Biochemist: The site is a face of β-strands and loops where methionine, leucine and aromatic side chains lie among polar and charged ones. How does a binder cover the greasy parts without stranding a polar group? The target is the Gnk2-homologous domain of Arabidopsis thaliana putative cysteine-rich repeat secretory protein 35.

Target sequence: FKNTFSMHNPNNVSSEPGSFDKMTRDFLYKLVQKASYPTVVEHQSTYYAAGEKKLGKRKLYAMMQCASDILQCKVCLEWCIRELPKCCDGKQGGRILGMSCNLRYELYPF

Starting nanobody: QVQLQESGGGLVQPGGSLRLSCAASGTKFRLPAMGWYRQAPGKERELVASIINPGRTHYAESVEGRFTISRDNVKNTLYLQMNSLKPEDTAMYYCRDRFRESWGQGTQVTVSS

Computed backbone of the complex, before any changes:
């Protein structure tokens, strides 16, 4: 898999960034299960999931998807999650745009 | 990367209708979060309508009941049906892939008698 673009939200998590990062990755791994199970829409397989998780007073919002022709969507999305520490630990949002899969999370709806 | 191209703008009289289209190309991904924005001269770009799968929509108060956002997932095409147009709807209209934060080039809508 090849990372073509990554970007972090410039805002830092103000308290317990390690706990936030762990909760974020745990949530993203659960979302992979939903995204990697294809749904058929208009005769095409779709690999997509979005979700939200309450984190105290804030909500974590995430989306992830795989290309329609992907061979191993779950493997690709798990790779995206493992790419997050390289760009995005301690940040309120992050984006990994791979050639065959991508994900994004933020503390606001997008 | 994804490329977005708007079309369907033009000059129309008050009370008229237009249908805007936004064609997406250069991607093998479905585009789950899309929106129409507009920018009138001297004003900031504002959200007009948005659509998120599986079909959740949102409209600016100024256009609710008059405009309808829709899409064709097979063609990767976003639509904005604009009815009962008013002079204050005059603006450059843009479509946007909200996930990737990419924009089209815009199509001009002018509502005047």
């Amino acid at each position: 898999f090849k990372n073509t673009f990554s970007m972090h939200n410039p805002n830092n998590v103000s308290s317990e960034p390690g706990s936030f990062d762990k909760m974020t990755r745990d949530f993203l791994y659960k979302l992979v299960q939903k995204a990697s199970y294809p749904t058929v829409v208009e005769h095409q397989s779709t690999y997509y999931a979005a979700g939200e998780k309450k984190l105290g007073k804030r909500k974590l919002y995430a989306m992830m998807q795989c290309a329609s022709d992907i061979l191993q969507c779950k493997v690709c999305l798990e790779w995206c999650i493992r790419e997050l520490p390289k760009c995005c630990d301690g940040k309120q949002g992050g984006r990994i745009l791979g050639m065959s899969c991508n994900l994004r999370y933020e503390l606001y709806p997008f | 990367q994804v490329q977005l191209q708007e079309s369907g703008g033009g000059l129309v009289q008050p009370g008229g209708s237009l249908r805007l289209s936004c064609a997406a190309s250069g991607t093998k991904f479905r585009l789950p979060a899309m929106g129409w924005y507009r920018q009138a001269p001297g004003k900031e770009r504002e959200l007009v309508a948005s659509i998120i799968n599986p079909g959740r929509t949102h409209y600016a108060e100024s256009v609710e009941g008059r405009f309808t956002i829709s899409r064709d997932n097979v063609k990767n095409t976003l639509y904005l049906q604009m009815n009962s147009l008013k002079p204050e709807d005059t603006a450059m209209y843009y479509c946007r892939d909200r996930f990737r934060e990419s924009w089209g080039q815009g199509t001009q809508v002018t509502v005047s008698s």

Structural biologist: It begins by docking mainly through CDR1 and CDR3. Every structure and binding effect here is computed, with nothing measured. Numbering runs sequentially along each chain rather than by an antibody scheme.

Biochemist: What does the binder's Phe29 to Leu do, in CDR1?

Structural biologist: It gives a predicted loss. The phenyl ring lies against the target's Gln65, Cys66, Ala67, Ser100 and Cys101, whereas the leucine design has no reliable placement. A flat ring probably covers these mostly small residues better.

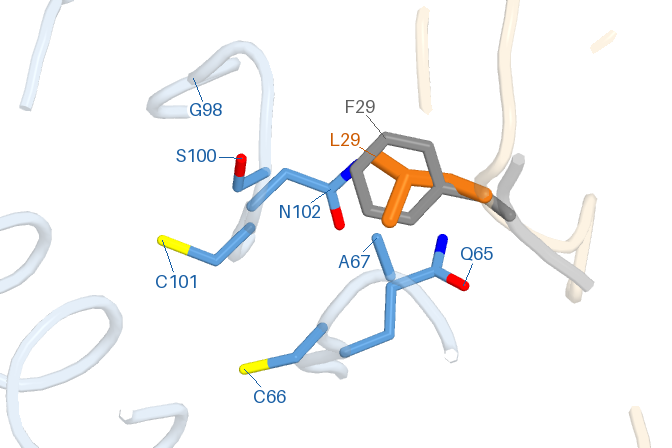
Phe29 to Leu near the target's Gln65, Ala67 and Cys101, with the old side chain gray, the new one orange and target residues blue. Throughout, dashed lines are the polar contacts of just the one model drawn; the text counts only contacts that most of the models share.

Biochemist: And Phe29 to Leu together with Lys28 to Asn?

Structural biologist: Predicted affinity decreases sharply, and the docking is uncertain. Lys28 forms a salt bridge with the target's Asp69, which neutral asparagine cannot keep. That may explain why the pair fares worse than Leu29 alone.

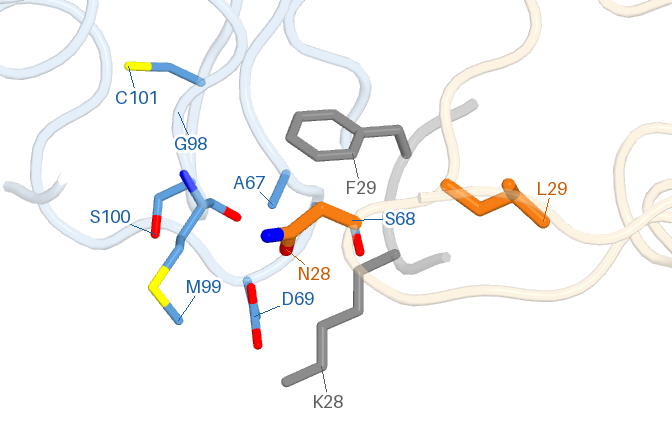
Phe29 to Leu and Lys28 to Asn, laid onto the earlier pose near the target's Ala67, Ser68 and Asp69.

Biochemist: What about Arg30 to Thr with Ala33 to Phe, both in CDR1?

Structural biologist: The calculation favors them, and this becomes the running best. Threonine keeps arginine's packing on the target's Thr46 and its backbone hydrogen bond to Gln65. Alanine only grazes the target's Met63, while Phe33 reaches Tyr48, Met63 and Phe110, the last of which loses contact with the binder's Phe99. This design alone cannot divide the credit.

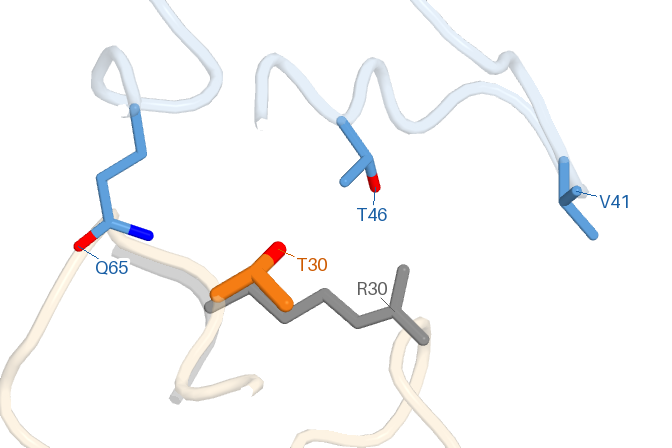
Arg30 to Thr beside the target's Val41, Thr46 and Gln65.

Biochemist: Suppose that Phe33 goes to Tyr.

Structural biologist: That is predicted to destabilize the complex. Tyrosine still meets the target's Met63 and Phe110 and hydrogen-bonds to the Phe110 backbone, but leaves Tyr48. The new bond may not repay the cost of burying a hydroxyl.

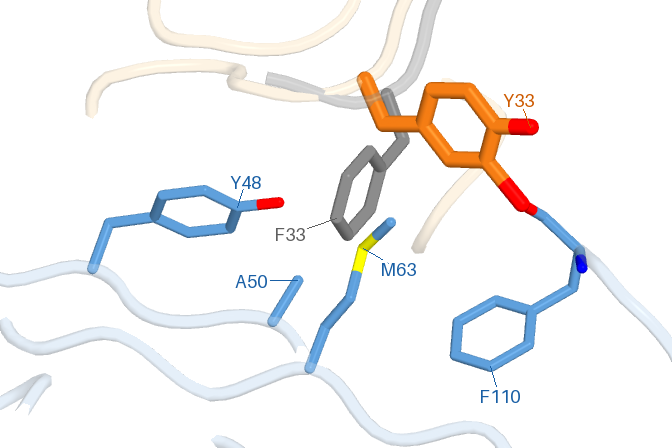
Phe33 to Tyr among the target's Tyr48, Met63 and Phe110.

Biochemist: And Phe33 back to Ala?

Structural biologist: Predicted affinity is essentially unchanged, so the running best keeps Phe33. Alanine retains only the target's Met63, while the binder's Thr30 gains a hydrogen bond to the target's Gln65. Since the ring is dispensable, Thr30 probably accounts for the earlier gain.

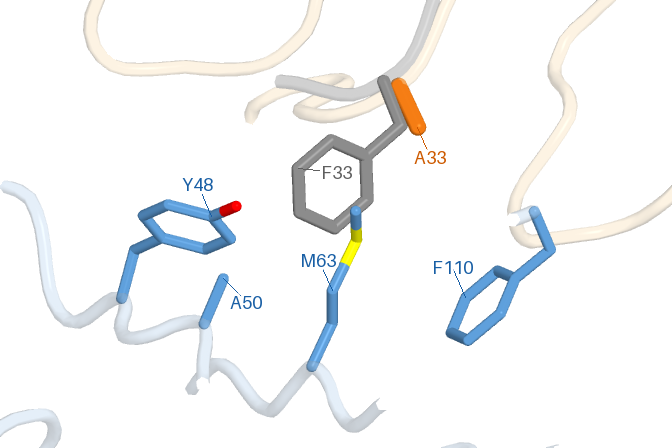
Phe33 to Ala near the target's Tyr48, Met63 and Phe110.

Biochemist: How does Phe29 to Tyr fare?

Structural biologist: It is strongly disfavored by the calculation, which finds no dependable binding mode. Only a hydroxyl is added, so the ring's seat by the target's Cys66 and Cys101 may lack room or a polar partner for it.

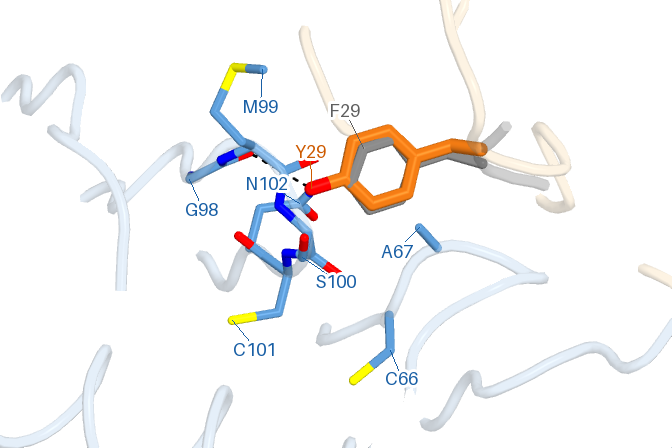
Phe29 to Tyr near the target's Cys66, Ala67 and Cys101.

Biochemist: Take Lys28 to Phe, plus Arg98 to Lys in CDR3.

Structural biologist: The result is a large predicted loss, with no trustworthy pose. Phenylalanine cannot pair with the target's Asp69 as Lys28 does. Arg98 bonds through its backbone to the target's Arg104, which lysine could also do in principle, but neither substitution is isolated.

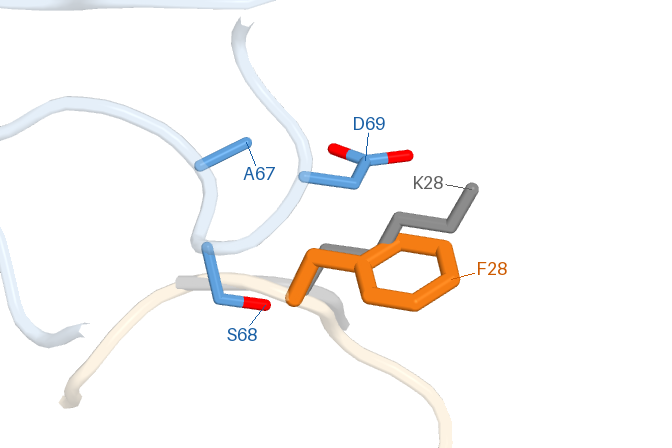
Lys28 to Phe beside the target's Ala67, Ser68 and Asp69.

Biochemist: What of Phe33 to Trp with CDR3's Arg100 to Lys?

Structural biologist: Predicted affinity decreases steeply, and the arrangement is unresolved. The indole may crowd the target's Tyr48, Met63 and Phe110, or lysine may miss the hydrogen bond that Arg100 makes to the target's Gln65.

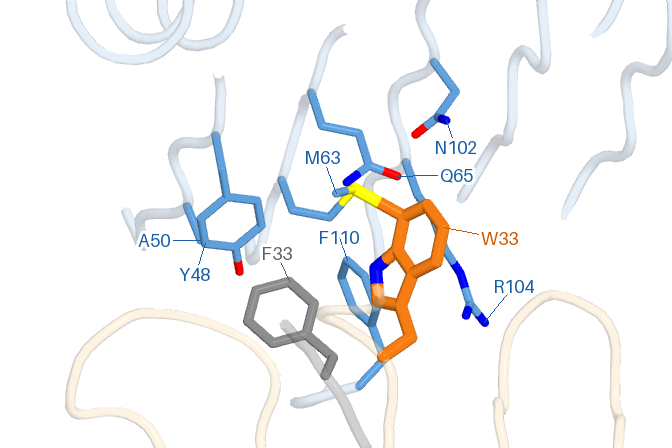
Phe33 to Trp among the target's Tyr48, Met63 and Phe110.

Biochemist: And Phe33 to Trp, Arg100 to Lys, Arg98 to Lys and, in CDR2, Ile52 to Asp?

Structural biologist: They are predicted to destabilize the complex greatly, again without a credible pose. Ile52 rests on the target's Pro109 and Phe110, unpromising neighbors for a carboxylate. Yet Trp33 with Lys100 already fares badly, so aspartate's share is unknown.

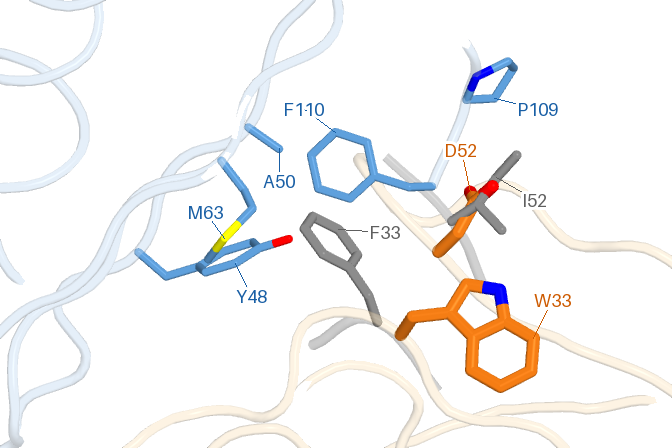
Phe33 to Trp and Ile52 to Asp near the target's Met63, Pro109 and Phe110.

Biochemist: What happens with Phe99 to Ile, in CDR3?

Structural biologist: The calculation disfavors it. The ring spans the target's Met63, Leu97, Asn102, Leu103 and Arg104. Isoleucine keeps the backbone hydrogen bond to Arg95 but packs only against Leu97, and in this setting the lost coverage seems to go uncompensated.

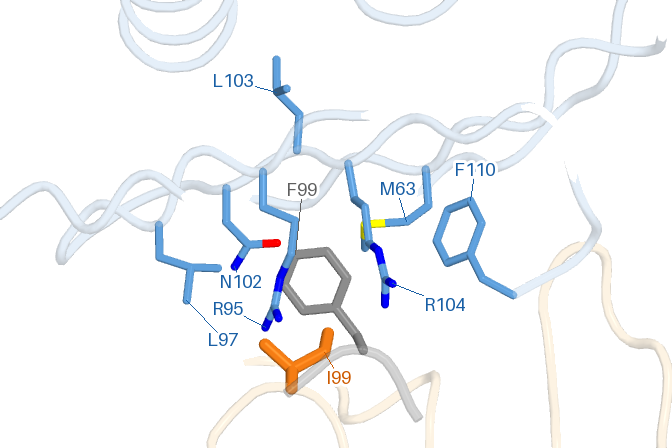
Phe99 to Ile near the target's Met63, Leu97 and Arg104.

Biochemist: Consider Pro32 to Ile, Phe33 to Leu, His58 to Lys and Glu101 to Gln.

Structural biologist: Together they bring a predicted gain, and all enter the running best. Ile32 sits on the target's Tyr48 as proline does, and Leu33 keeps Met63 and Phe110 but releases Tyr48. Neither residue at the binder's position 58, in CDR2, holds a lasting contact. In CDR3, Gln101 gives up salt bridges to the target's Arg95 and Arg104, and Arg98 loses its backbone bond to Arg104. The contacts don't explain the gain, and no single substitution can claim it.

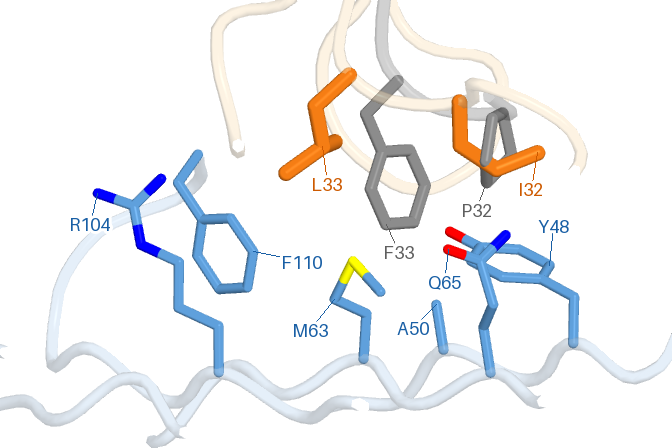
Phe33 to Leu and Pro32 to Ile near the target's Tyr48, Met63 and Phe110.

Biochemist: From there, Phe29 to Val?

Structural biologist: Predicted affinity decreases markedly, and the nanobody cannot be placed with confidence. The ring now also touches the target's Met99, and valine is probably too short to span that surface.

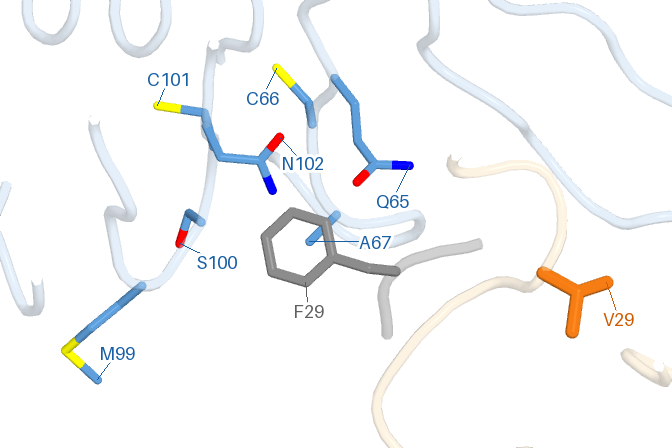
Phe29 to Val, laid onto the earlier pose near the target's Gln65, Met99 and Cys101.

Biochemist: How about Phe29 to His with Leu33 to Phe?

Structural biologist: That is a large predicted loss, with an uncertain pose. Phe33, facing the target's Met63 and Phe110, is tolerated in an earlier design, so suspicion falls on His29. Its smaller, polar ring may suit the target's Cys66 and Cys101 poorly.

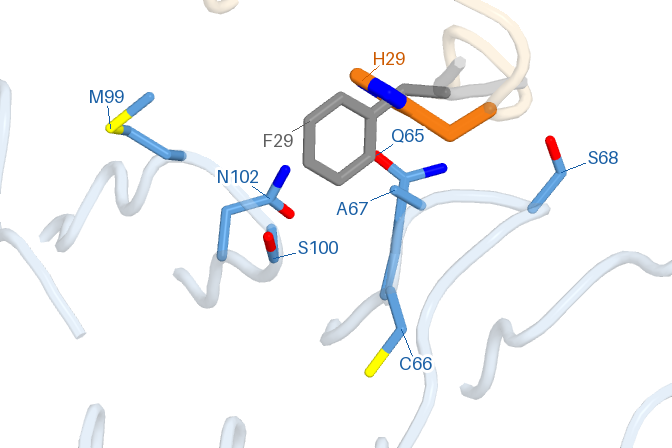
Phe29 to His, laid onto the earlier pose near the target's Cys66, Ala67 and Met99.

Biochemist: What does Arg56 to His do in CDR2?

Structural biologist: The calculation is about indifferent, and the running best keeps arginine. The salt bridge to the target's Glu52 disappears, as does the contact of the binder's Ile52 with the target's Pro109. Both appear to contribute little.

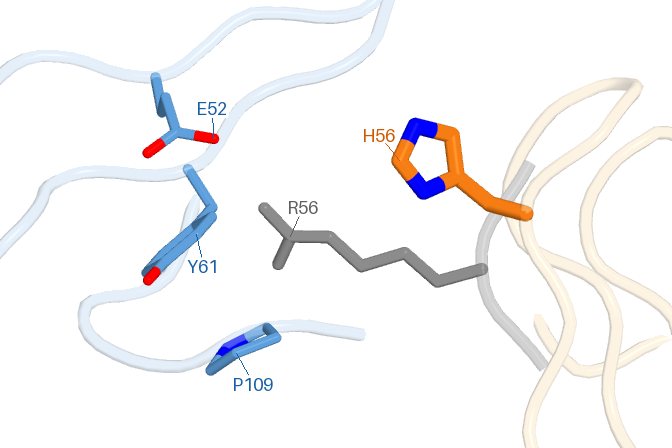
Arg56 to His near the target's Glu52, Tyr61 and Pro109.

Biochemist: And Phe99 to Val?

Structural biologist: Predicted affinity increases, so Val99 joins the running best. Phenylalanine packs against the target's Arg95, Leu97, Asn102, Leu103 and Arg104, while valine merely brushes Met63, Arg95, Leu97 and Asn102. Contacts alone don't account for this. Perhaps the altered neighbors now let a smaller side chain seat more easily.

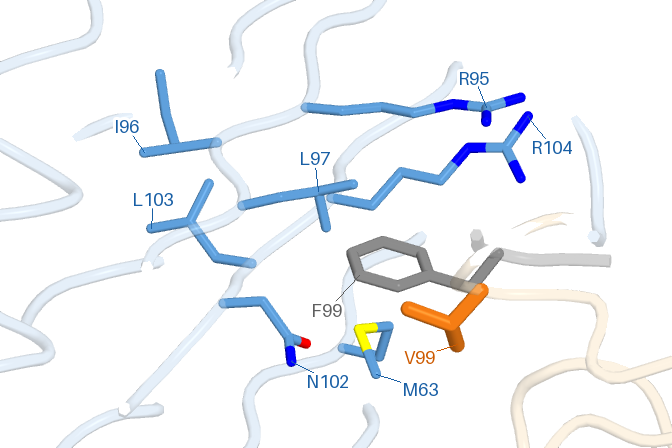
Phe99 to Val near the target's Met63, Leu97 and Asn102.

Biochemist: Take Thr30 to Lys, Leu33 to Ala, Arg98 to Lys and Val99 to Phe.

Structural biologist: The set is heavily disfavored by the calculation, and no convincing pose emerges. Lysine removes the Thr30 hydroxyl, which can serve its hydrogen bond to the target's Thr46. Alanine shortens the reach toward Met63 and Phe110, and Phe99 reverses a predicted gain. The blame cannot be apportioned.

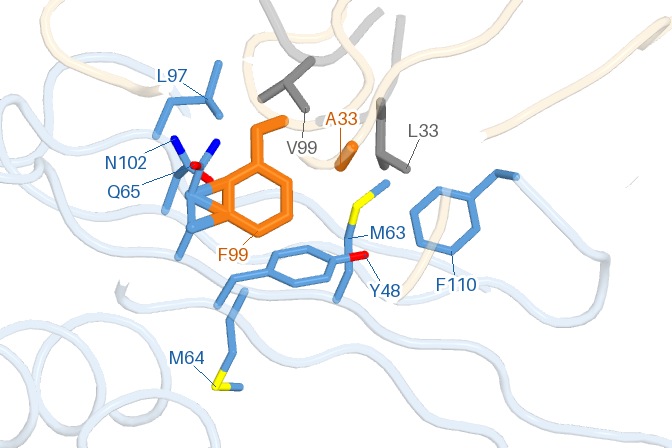
Val99 to Phe and Leu33 to Ala near the target's Met63, Leu97 and Phe110.

Biochemist: What about Phe29 to Ile, Thr30 to Leu, Ile52 to Leu and Gln101 to Ser?

Structural biologist: They are predicted to destabilize the complex considerably. Ile29 holds the target's Gln65 and Ala67 but loses Cys66, Met99, Ser100 and Cys101. Leu30 keeps the backbone bond to Gln65 but lets go of Thr46. Leu52 stays on the target's Phe110, and Ser101 drops a faint contact with its Arg95. The CDR1 losses are the likeliest cause, and Lys28 regaining its salt bridge to the target's Asp69 doesn't offset them.

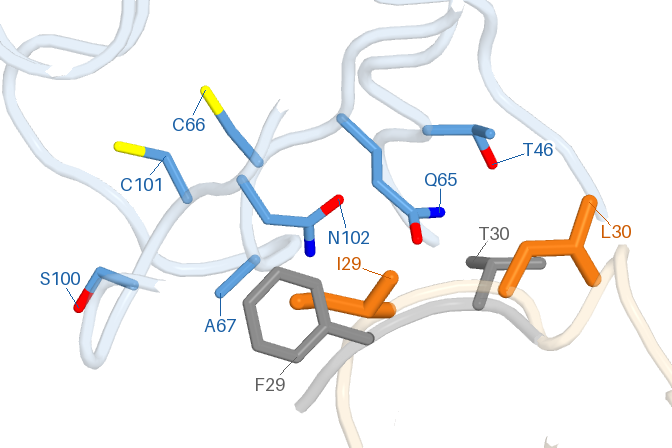
Phe29 to Ile and Thr30 to Leu near the target's Thr46, Gln65 and Cys101.

Biochemist: And Val99 to Ile?

Structural biologist: It is favored by the calculation and becomes the running best. Valine's glancing contacts give way to real packing on the target's Met63, plausibly through the extra carbon, while the binder's Leu33 leaves Met63. Isoleucine is a predicted loss against phenylalanine in the earlier design, so its value apparently depends on its neighbors.

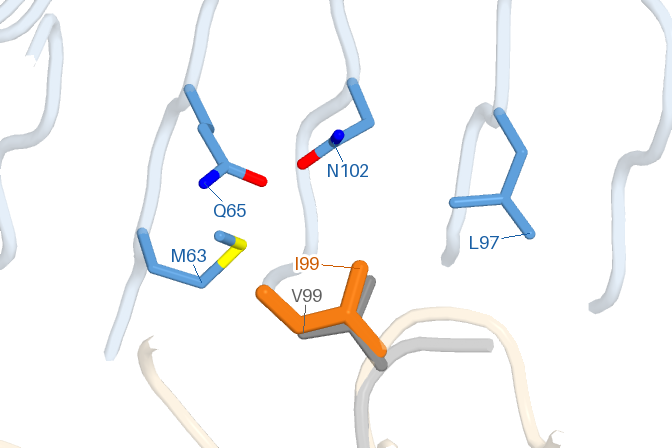
Val99 to Ile near the target's Met63, Gln65 and Leu97.

Biochemist: Which design is best overall?

Structural biologist: That one, with a large predicted gain over the start and a confidently modelled interface. It carries Thr30, Ile32, Leu33, Lys58, Ile99 and Gln101.

Final nanobody: QVQLQESGGGLVQPGGSLRLSCAASGTKFTLILMGWYRQAPGKERELVASIINPGRTKYAESVEGRFTISRDNVKNTLYLQMNSLKPEDTAMYYCRDRIRQSWGQGTQVTVSS

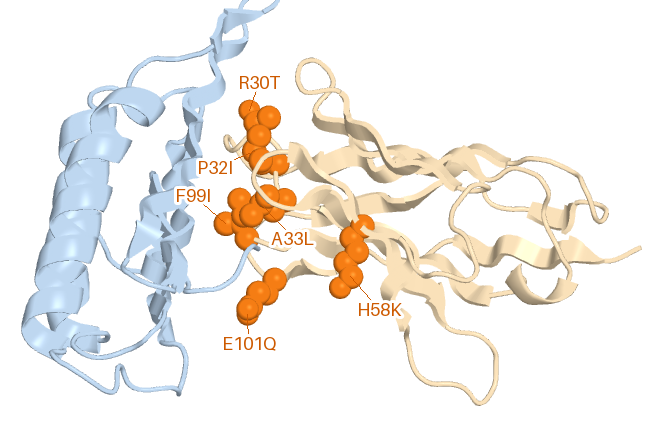
The whole final complex, with the target pale blue, the binder pale orange and side chains that differ from the start as orange spheres.

Biochemist: So what does this target want from a binder?

Structural biologist: Above all, the predictions favor phenylalanine at the binder's position 29, lying across the target's Gln65 to Ala67 and Met99 to Cys101. Every design that replaces it is a predicted loss. Beside it they favor small, polar Thr30 against the target's Thr46 and Gln65. Lys28, by the target's Ser68 and Asp69, and Arg100, bonded to its Gln65, look worth keeping, though neither is changed alone.

The preferred design also sets moderately sized aliphatic side chains on the target's nonpolar patch: Ile32 on Tyr48, Leu33 and Ile52 on Phe110, and Ile99 on Met63, that last choice depending on context. The calculations argue against tyrosine at the binder's position 33, and less clearly against tryptophan. They also give little reason to chase salt bridges to the target's Glu52, Arg95 or Arg104, especially at the expense of a close fit in CDR1.